Mutating an antibody Fv against a HicB family protein

The target is a HicB family protein from Desulfovibrionaceae: MDNATCYAVYKGYCLVCSAEEDGTLHGRIDGIRDIVTFHAATPEALQIAFEEAVEDYLAVCQESCLPPDVPA

The starting Fv, with heavy (HC) and light (LC) chains each numbered sequentially: VH: QVQLVQSGAEVKKPGASVKVSCKASGYTFTSYAMHWVRQAPGQGLEWIGYIKPERGIAYYNQKFKNRVTMTRDTSTSTAYMELSRLRSEDTAVYYCARGSEEDDYVSDAMEIWGQGTTLTVSS VL: DIQMTQSPSSLSASVGDRVTITCKASQSLLSRGKNYLNWYQQKPGKAPKLLIYAASSLQSGVPSRFSGSGSGTDFTLTISPVQAEDFATYYCQQSYLPHRTFGAGTKLELK

Structure prediction before any mutation:
């Protein structure tokens, strides 16, 4: 059972993250129906990966002519 | 020349995890999406997800929520798929497949396929 | 999610026949003039092989006896004339959404 905490916000989307046993940080975009993940070795790199993932998600939605899910 | 070579067959017990590798050669690894698809015995194809290797952004079939992790190592041109909390219904052949579009993953088809990795999950 | 319904689930044919296989999507796959529908062939024990992309575009190295047609929600794969090497299972697959889905497959068997 995980309590999702918003670590950061970018363009209204929330970063939810966790650490693996090997120290790798895993992130996902919270509040959307698609499952979109990314990972990084440091919190700074994770923030960059998060912003890039949000931009990627928005571009994918635009190409498919689908409105993106509204951030929670 | 373009080739995807997957790791060997795996036998696991329920509750374990498996990590399958897919080594790419003959093309620019970071320029194409890598898909994972599975096929249970006698069944059709089921899409698991894809990863964009340049930045490691991954999109997943929601059916596998919280059980699948896709990663890659750009220095070895290798993609990985890890499936945790294995069940008997995860018994399948797992394929990696390269997308067809350089730097445009929205419209891509799965053009180049690995040989498949057989996973058997049994008690 | 987009459901892909293939029919028939299986059919029998002789070498030289014309065969059609249909695929219906639960929503339109058309965007900006392109249909995001692909067709694959799979023989037992082998990985799938891409035949048709964008509904009607023939993949390099695929014989011209394979053709794809249709738009929006209704798509057809045609094999004419069927050759001995074409007995296999065929899958349609949508790439319109990030979440890809396949049809259940159509097995083409020798009569």
């Amino acid at each position: 059972m995980d309590n999702a905490t918003c670590y950061a916000v970018y363009k209204g989307y929330c970063l939810v993250c966790s650490a693996e046993e090997d120290g790798t940080l895993h992130g996902r975009i919270d509040g959307i129906r698609d499952i979109v993940t990314f990972h990084a070795a440091t919190p700074e790199a994770l923030q960059i990966a998060f912003e890039e993932a949000v931009e990627d998600y928005l571009a994918v939605c635009q190409e498919s002519c689908l409105p993106p899910d509204v951030p929670a | 020349q373009v080739q995807l070579v997957q790791s060997g067959a795996e036998v696991k017990k329920p509750g374990a995890s498996v990590k399958v590798s897919c080594k790419a050669s003959g093309y620019t690894f970071t320029s194409y999406a890598m898909h994972w698809v599975r096929q249970a015995p006698g069944q059709g194809l089921e899409w698991i997800g894809y990863i964009k290797p340049e930045r490691g952004i991954a999109y997943y079939n929601q059916k596998f929520k919280n059980r699948v992790t896709m990663t890659r190592d750009t220095s070895t041109s290798t993609a990985y798929m890890e499936l945790s909390r294995l069940r008997s219904e995860d018994t399948a052949v797992y394929y990696c497949a390269r997308g067809s579009e350089e730097d445009d993953y929205v419209s891509d088809a799965m053009e180049i396929w690995g040989q498949g990795t057989t996973l058997t999950v049994s008690s | 999610d987009i459901q892909m319904t293939q029919s028939p689930s299986s059919l029998s044919a002789s070498v030289g026949d014309r065969v059609t296989i249909t695929c219906k999507a639960s929503q339109s796959l058309l965007s900006r003039g392109k249909n995001y529908l692909n067709w694959y062939q799979q023989k037992p024990g082998k990985a799938p092989k891409l035949l048709i992309y964008a509904a009607s575009s023939l993949q390099s190295g695929v014989p011209s006896r394979f053709s794809g047609s249709g738009s929006g929600t209704d798509f057809t794969l045609t094999i004419s004339p069927v050759q001995a090497e074409d007995f296999a299972t065929y899958y349609c697959q949508q790439s319109y959404l990030p979440h890809r889905t396949f049809g259940a497959g159509t097995k083409l068997e020798l009569k």

All structures and binding effects here are computed predictions, not measurements.

1. HC A58->I changes a residue whose backbone hydrogen-bonds to that of target T37. Is this a predicted downgrade from the starting design? No, it is essentially a lateral move and is not kept. The bond persists, as expected of one that uses no side chain, while some nearby framework contacts disappear and LC contacts form.

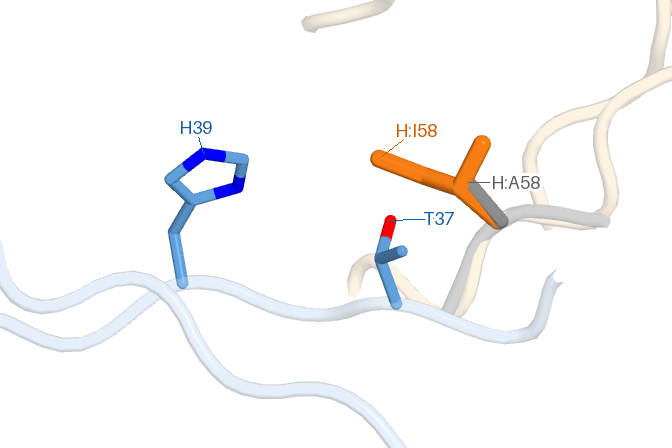
HC A58->I beside target T37 and H39, with the old side chain gray, the new one orange and target residues blue. Here and below, any dashes link polar atoms that lie close in one sampled model; some don't hold up in repeat predictions, and the text doesn't count them.

2. LC H99->R replaces a residue with no steady target contact. Would it impair recognition? No, predicted recognition holds steady, and histidine stays. Arginine finds no lasting partner either, which probably explains the indifference.

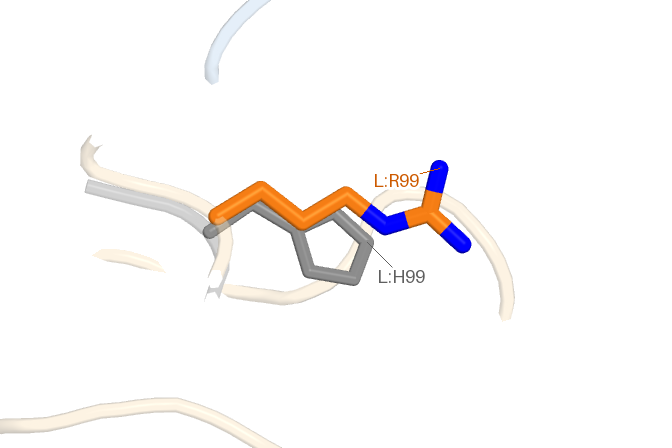
LC H99->R, with no target residue close enough to draw.

3. HC R55->H replaces an arginine that forms a salt bridge with target E52. Is the variant a stronger or weaker binder? It is predicted to be weaker and is dropped. Histidine hydrogen-bonds to E52 but is mostly uncharged, suggesting that this acidic spot prefers a positive neighbor.

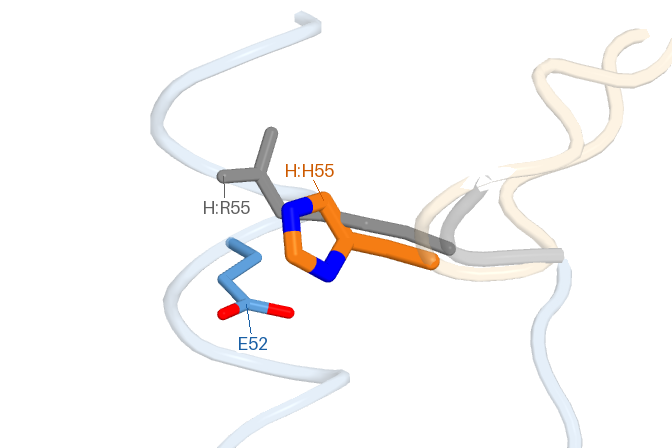
HC R55->H beside target E52.

4. HC K52->D and R55->D replace the salt-bridge partners of target D56 and E52, respectively. Should this count as a downgrade? Yes, a large predicted one, and both are discarded. The variant cannot be placed reliably on the target. Repulsion is the likely cause, since acids would now face acids.

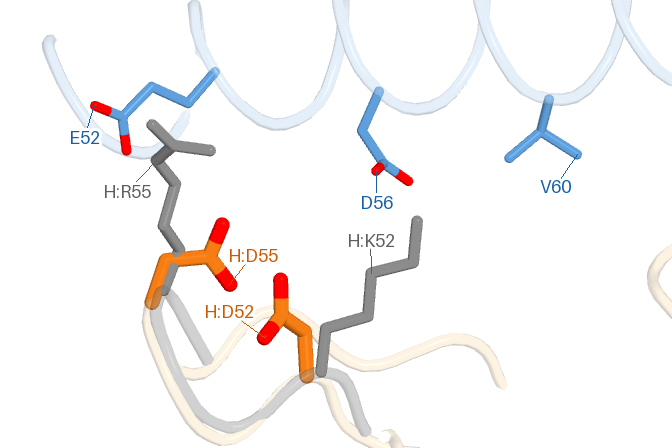
HC K52->D and R55->D laid onto the earlier design's pose, with target E52, D56 and V60.

5. HC I57->M and Y59->H come together. HC I57 rests against target A53 and D56, while HC Y59 touches target V36 and hydrogen-bonds to D56 and the Y57 backbone. Would recognition suffer? Yes, it is predicted to suffer severely, and neither is kept. No dependable bound structure emerges. Histidine may be too short to replace tyrosine's bonds, though methionine could share the blame.

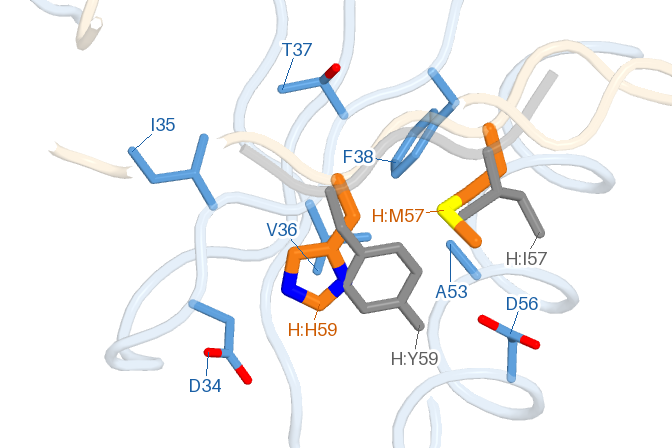
HC I57->M and Y59->H with target D34 through F38, A53 and D56.

6. HC V106->I enlarges a side chain lying against target V60 and E63. Is predicted binding stronger or weaker? Neither, it is about on par, so the starting design remains the best design so far. Isoleucine holds no steady contact, hinting that valine's contacts contribute little.

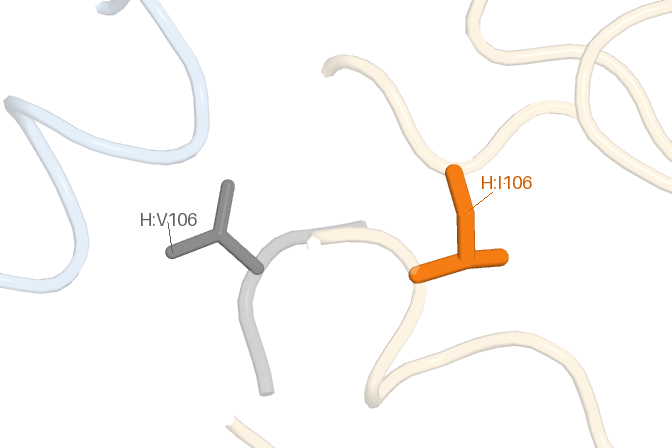
HC V106->I, with the old binder laid onto the new pose and no target residue near enough to draw.

7. LC Y36->R and Y96->L replace two tyrosines, the first without a steady partner and the second hydrogen-bonded to target S64. Is the pair a downgrade? No, it is a predicted upgrade and becomes the best design so far. LC L96 keeps a backbone bond to S64 and packs against it. LC R36 only grazes target E63, which also gains contacts from LC S31 and R32. Positive charge near this glutamate may help, but the two mutations' effects cannot be separated.

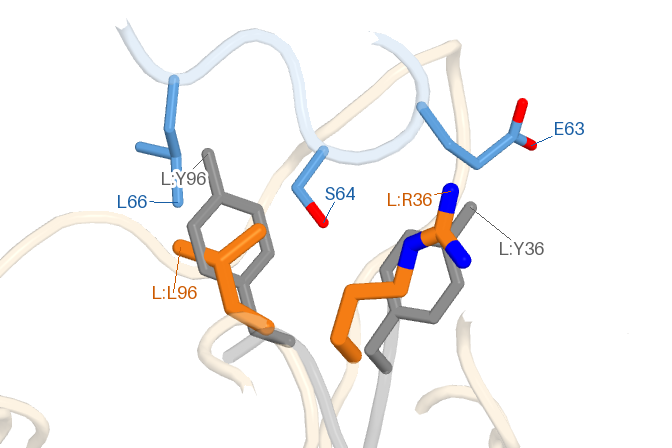
LC Y36->R and Y96->L with target E63, S64 and L66.

8. LC S31->A removes the hydroxyl from a serine that hydrogen-bonds to the backbone of target E63 and S64. Is it true that this impairs recognition? No, predicted recognition improves, and alanine is carried forward. It nestles against target S64 and C65, while LC R36 takes over from LC R32 in bonding to the E63 backbone. The smaller side chain may let the loop settle more favorably.

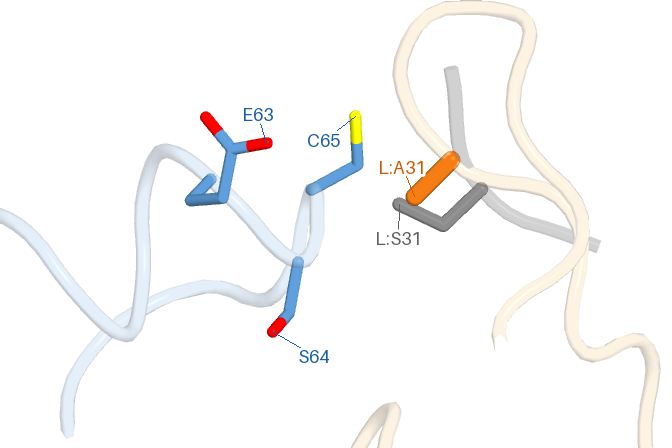
LC S31->A with target E63, S64 and C65.

9. HC A58->I returns with HC D108->G. The alanine pairs backbones with target T37, and the aspartate has no lasting contact. Does the variant bind more strongly or more weakly than the best design so far? Neither, it is predicted to be about level and is set aside. The backbone bond survives and glycine gains no partner, so the interface apparently changes little.

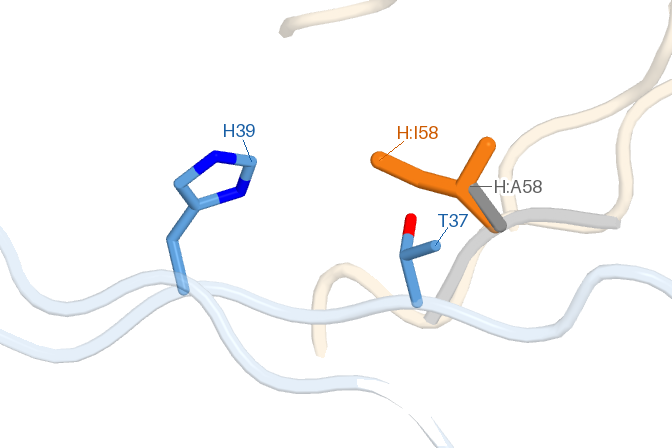
HC A58->I beside target T37 and H39.

10. This step combines HC K52->R, E54->K, R55->K and A58->I. Beforehand, HC K52 and R55 form salt bridges with target D56 and E52, HC E54 has no steady partner, and HC A58 bonds to target T37. Is the combination a downgrade? No, it is a computed upgrade, and all four are kept. HC R52 and I58 preserve their predecessors' contacts, HC K55 touches target E52 without a salt bridge, and HC K54 remains unengaged. A more positive loop plausibly suits the acidic helix, though no single mutation can be credited.

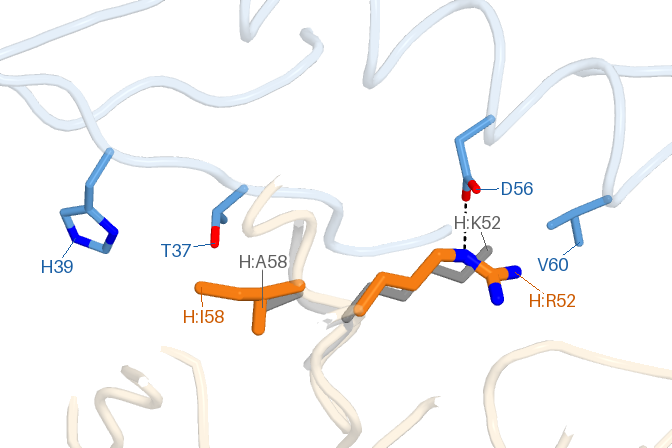
HC A58->I and K52->R with target T37, H39, D56 and V60.

11. HC Y59->W and LC A31->Y enlarge the tyrosine contacting target V36, D56 and Y57 and the alanine against target S64 and C65. Would they impair recognition? Yes, the predicted loss is large, and both are rejected. Tryptophan still bonds to D56 but loses the bond to the Y57 backbone. The new tyrosine lies along target E63 through C65 and bonds to the Q62 backbone. Despite the added contacts, either ring may be too bulky.

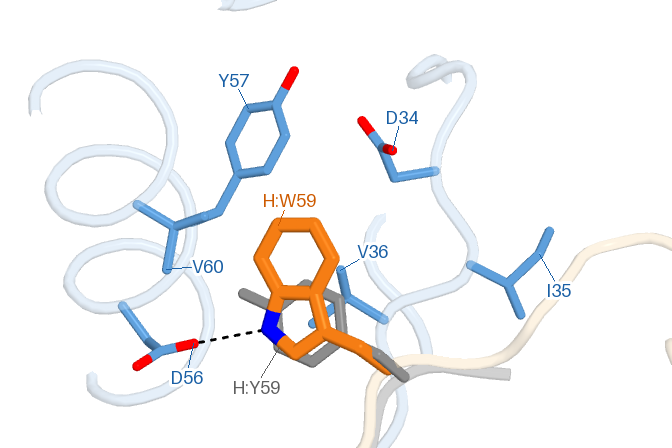
HC Y59->W with target D34, I35, V36, D56, Y57 and V60.

12. HC K55->R and E102->D join LC L96->Y and R100->P. HC K55 touches target E52, LC L96 holds target S64, and the other two lack steady contacts. Is the result stronger or weaker? It is predicted to be far weaker and is dropped. The E52 salt bridge returns and tyrosine reaches target L66, but the LC 96 backbone loses its bond to S64, as LC R36 does its bond to target E63. The contacts hardly explain so large a fall; proline may distort the loop.

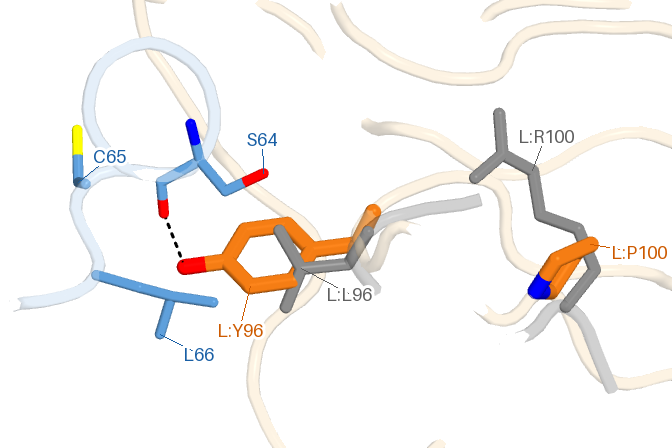
LC L96->Y and R100->P with target S64, C65 and L66.

13. LC R32->N and L96->R replace a salt-bridge partner of target E63 and the leucine against target S64. Is this a downgrade? No, it is a lateral move in the predictions and is not adopted. Asparagine bonds to the target backbone at E63, and arginine at S64 and C65, perhaps offsetting the lost salt bridge.

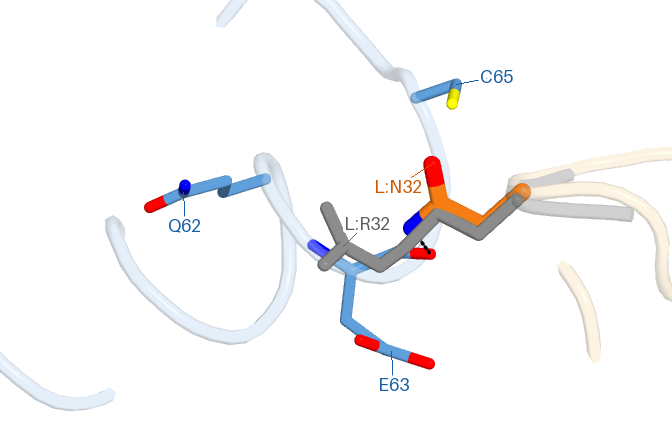
LC R32->N with target Q62, E63 and C65.

14. HC Y59->N and LC R32->L replace the tyrosine bonded to target D56 and Y57 and the arginine paired with target E63. Would recognition be impaired? Yes, predicted recognition falls sharply, so neither stays. Asparagine only brushes target D34 through V36, and leucine meets E63 and C65 with no charge to offer. Losing tyrosine probably matters more, since step 13 tolerates another replacement of LC R32.

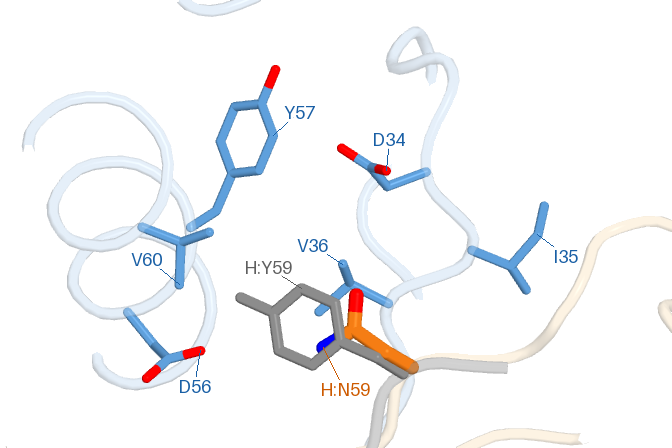
HC Y59->N with target D34, I35, V36, D56, Y57 and V60.

15. HC V106->S and LC L97->T make two hydrophobic positions polar. By now the valine has no steady contact, while the leucine leans on target L66. Is the variant stronger or weaker than the best design so far? It is predicted to be stronger, and both are kept. Serine sits against target E63, and threonine only skims L66. Small polar groups may suit this charged neighborhood, but the contacts give no clear explanation.

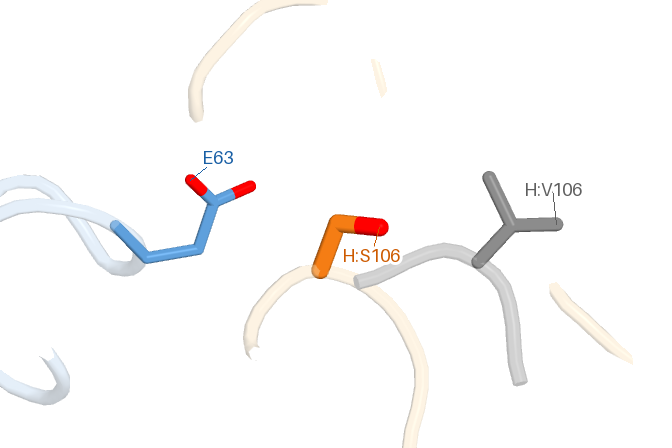
HC V106->S beside target E63, with the old binder laid onto the new pose.

Step 15 gives the best design overall, predicted to bind far better than the start: VH: QVQLVQSGAEVKKPGASVKVSCKASGYTFTSYAMHWVRQAPGQGLEWIGYIRPKKGIIYYNQKFKNRVTMTRDTSTSTAYMELSRLRSEDTAVYYCARGSEEDDYSSDAMEIWGQGTTLTVSS VL: DIQMTQSPSSLSASVGDRVTITCKASQSLLARGKNRLNWYQQKPGKAPKLLIYAASSLQSGVPSRFSGSGSGTDFTLTISPVQAEDFATYYCQQSLTPHRTFGAGTKLELK

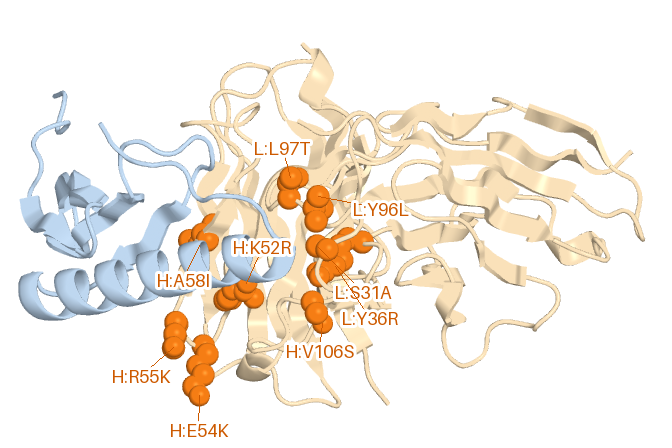
The final complex, with the target pale blue, the binder pale orange and side chains that differ from the start as orange spheres.

The predictions favor a positive HC loop facing target E52 and D56, with basic residues at HC 52 and 55, and possibly 54. Alongside them, HC I57 supplies hydrophobic packing, and HC Y59 spans the target's strand and helix with its ring and hydroxyl. HC 58 and 60 pair backbones with target T37 and I35, and either alanine or isoleucine serves at HC 58.

Around target E63 through L66, the favored combination has a small residue at LC 31, arginines at LC 32 and 36, leucine at LC 96, and small polar residues at HC 106 and LC 97. The predictions argue against acids at HC 52 and 55 together, and against histidine at HC 55. They also caution against bulk at LC 31, proline at LC 100 and especially replacing HC Y59, although each of these appears only alongside other mutations.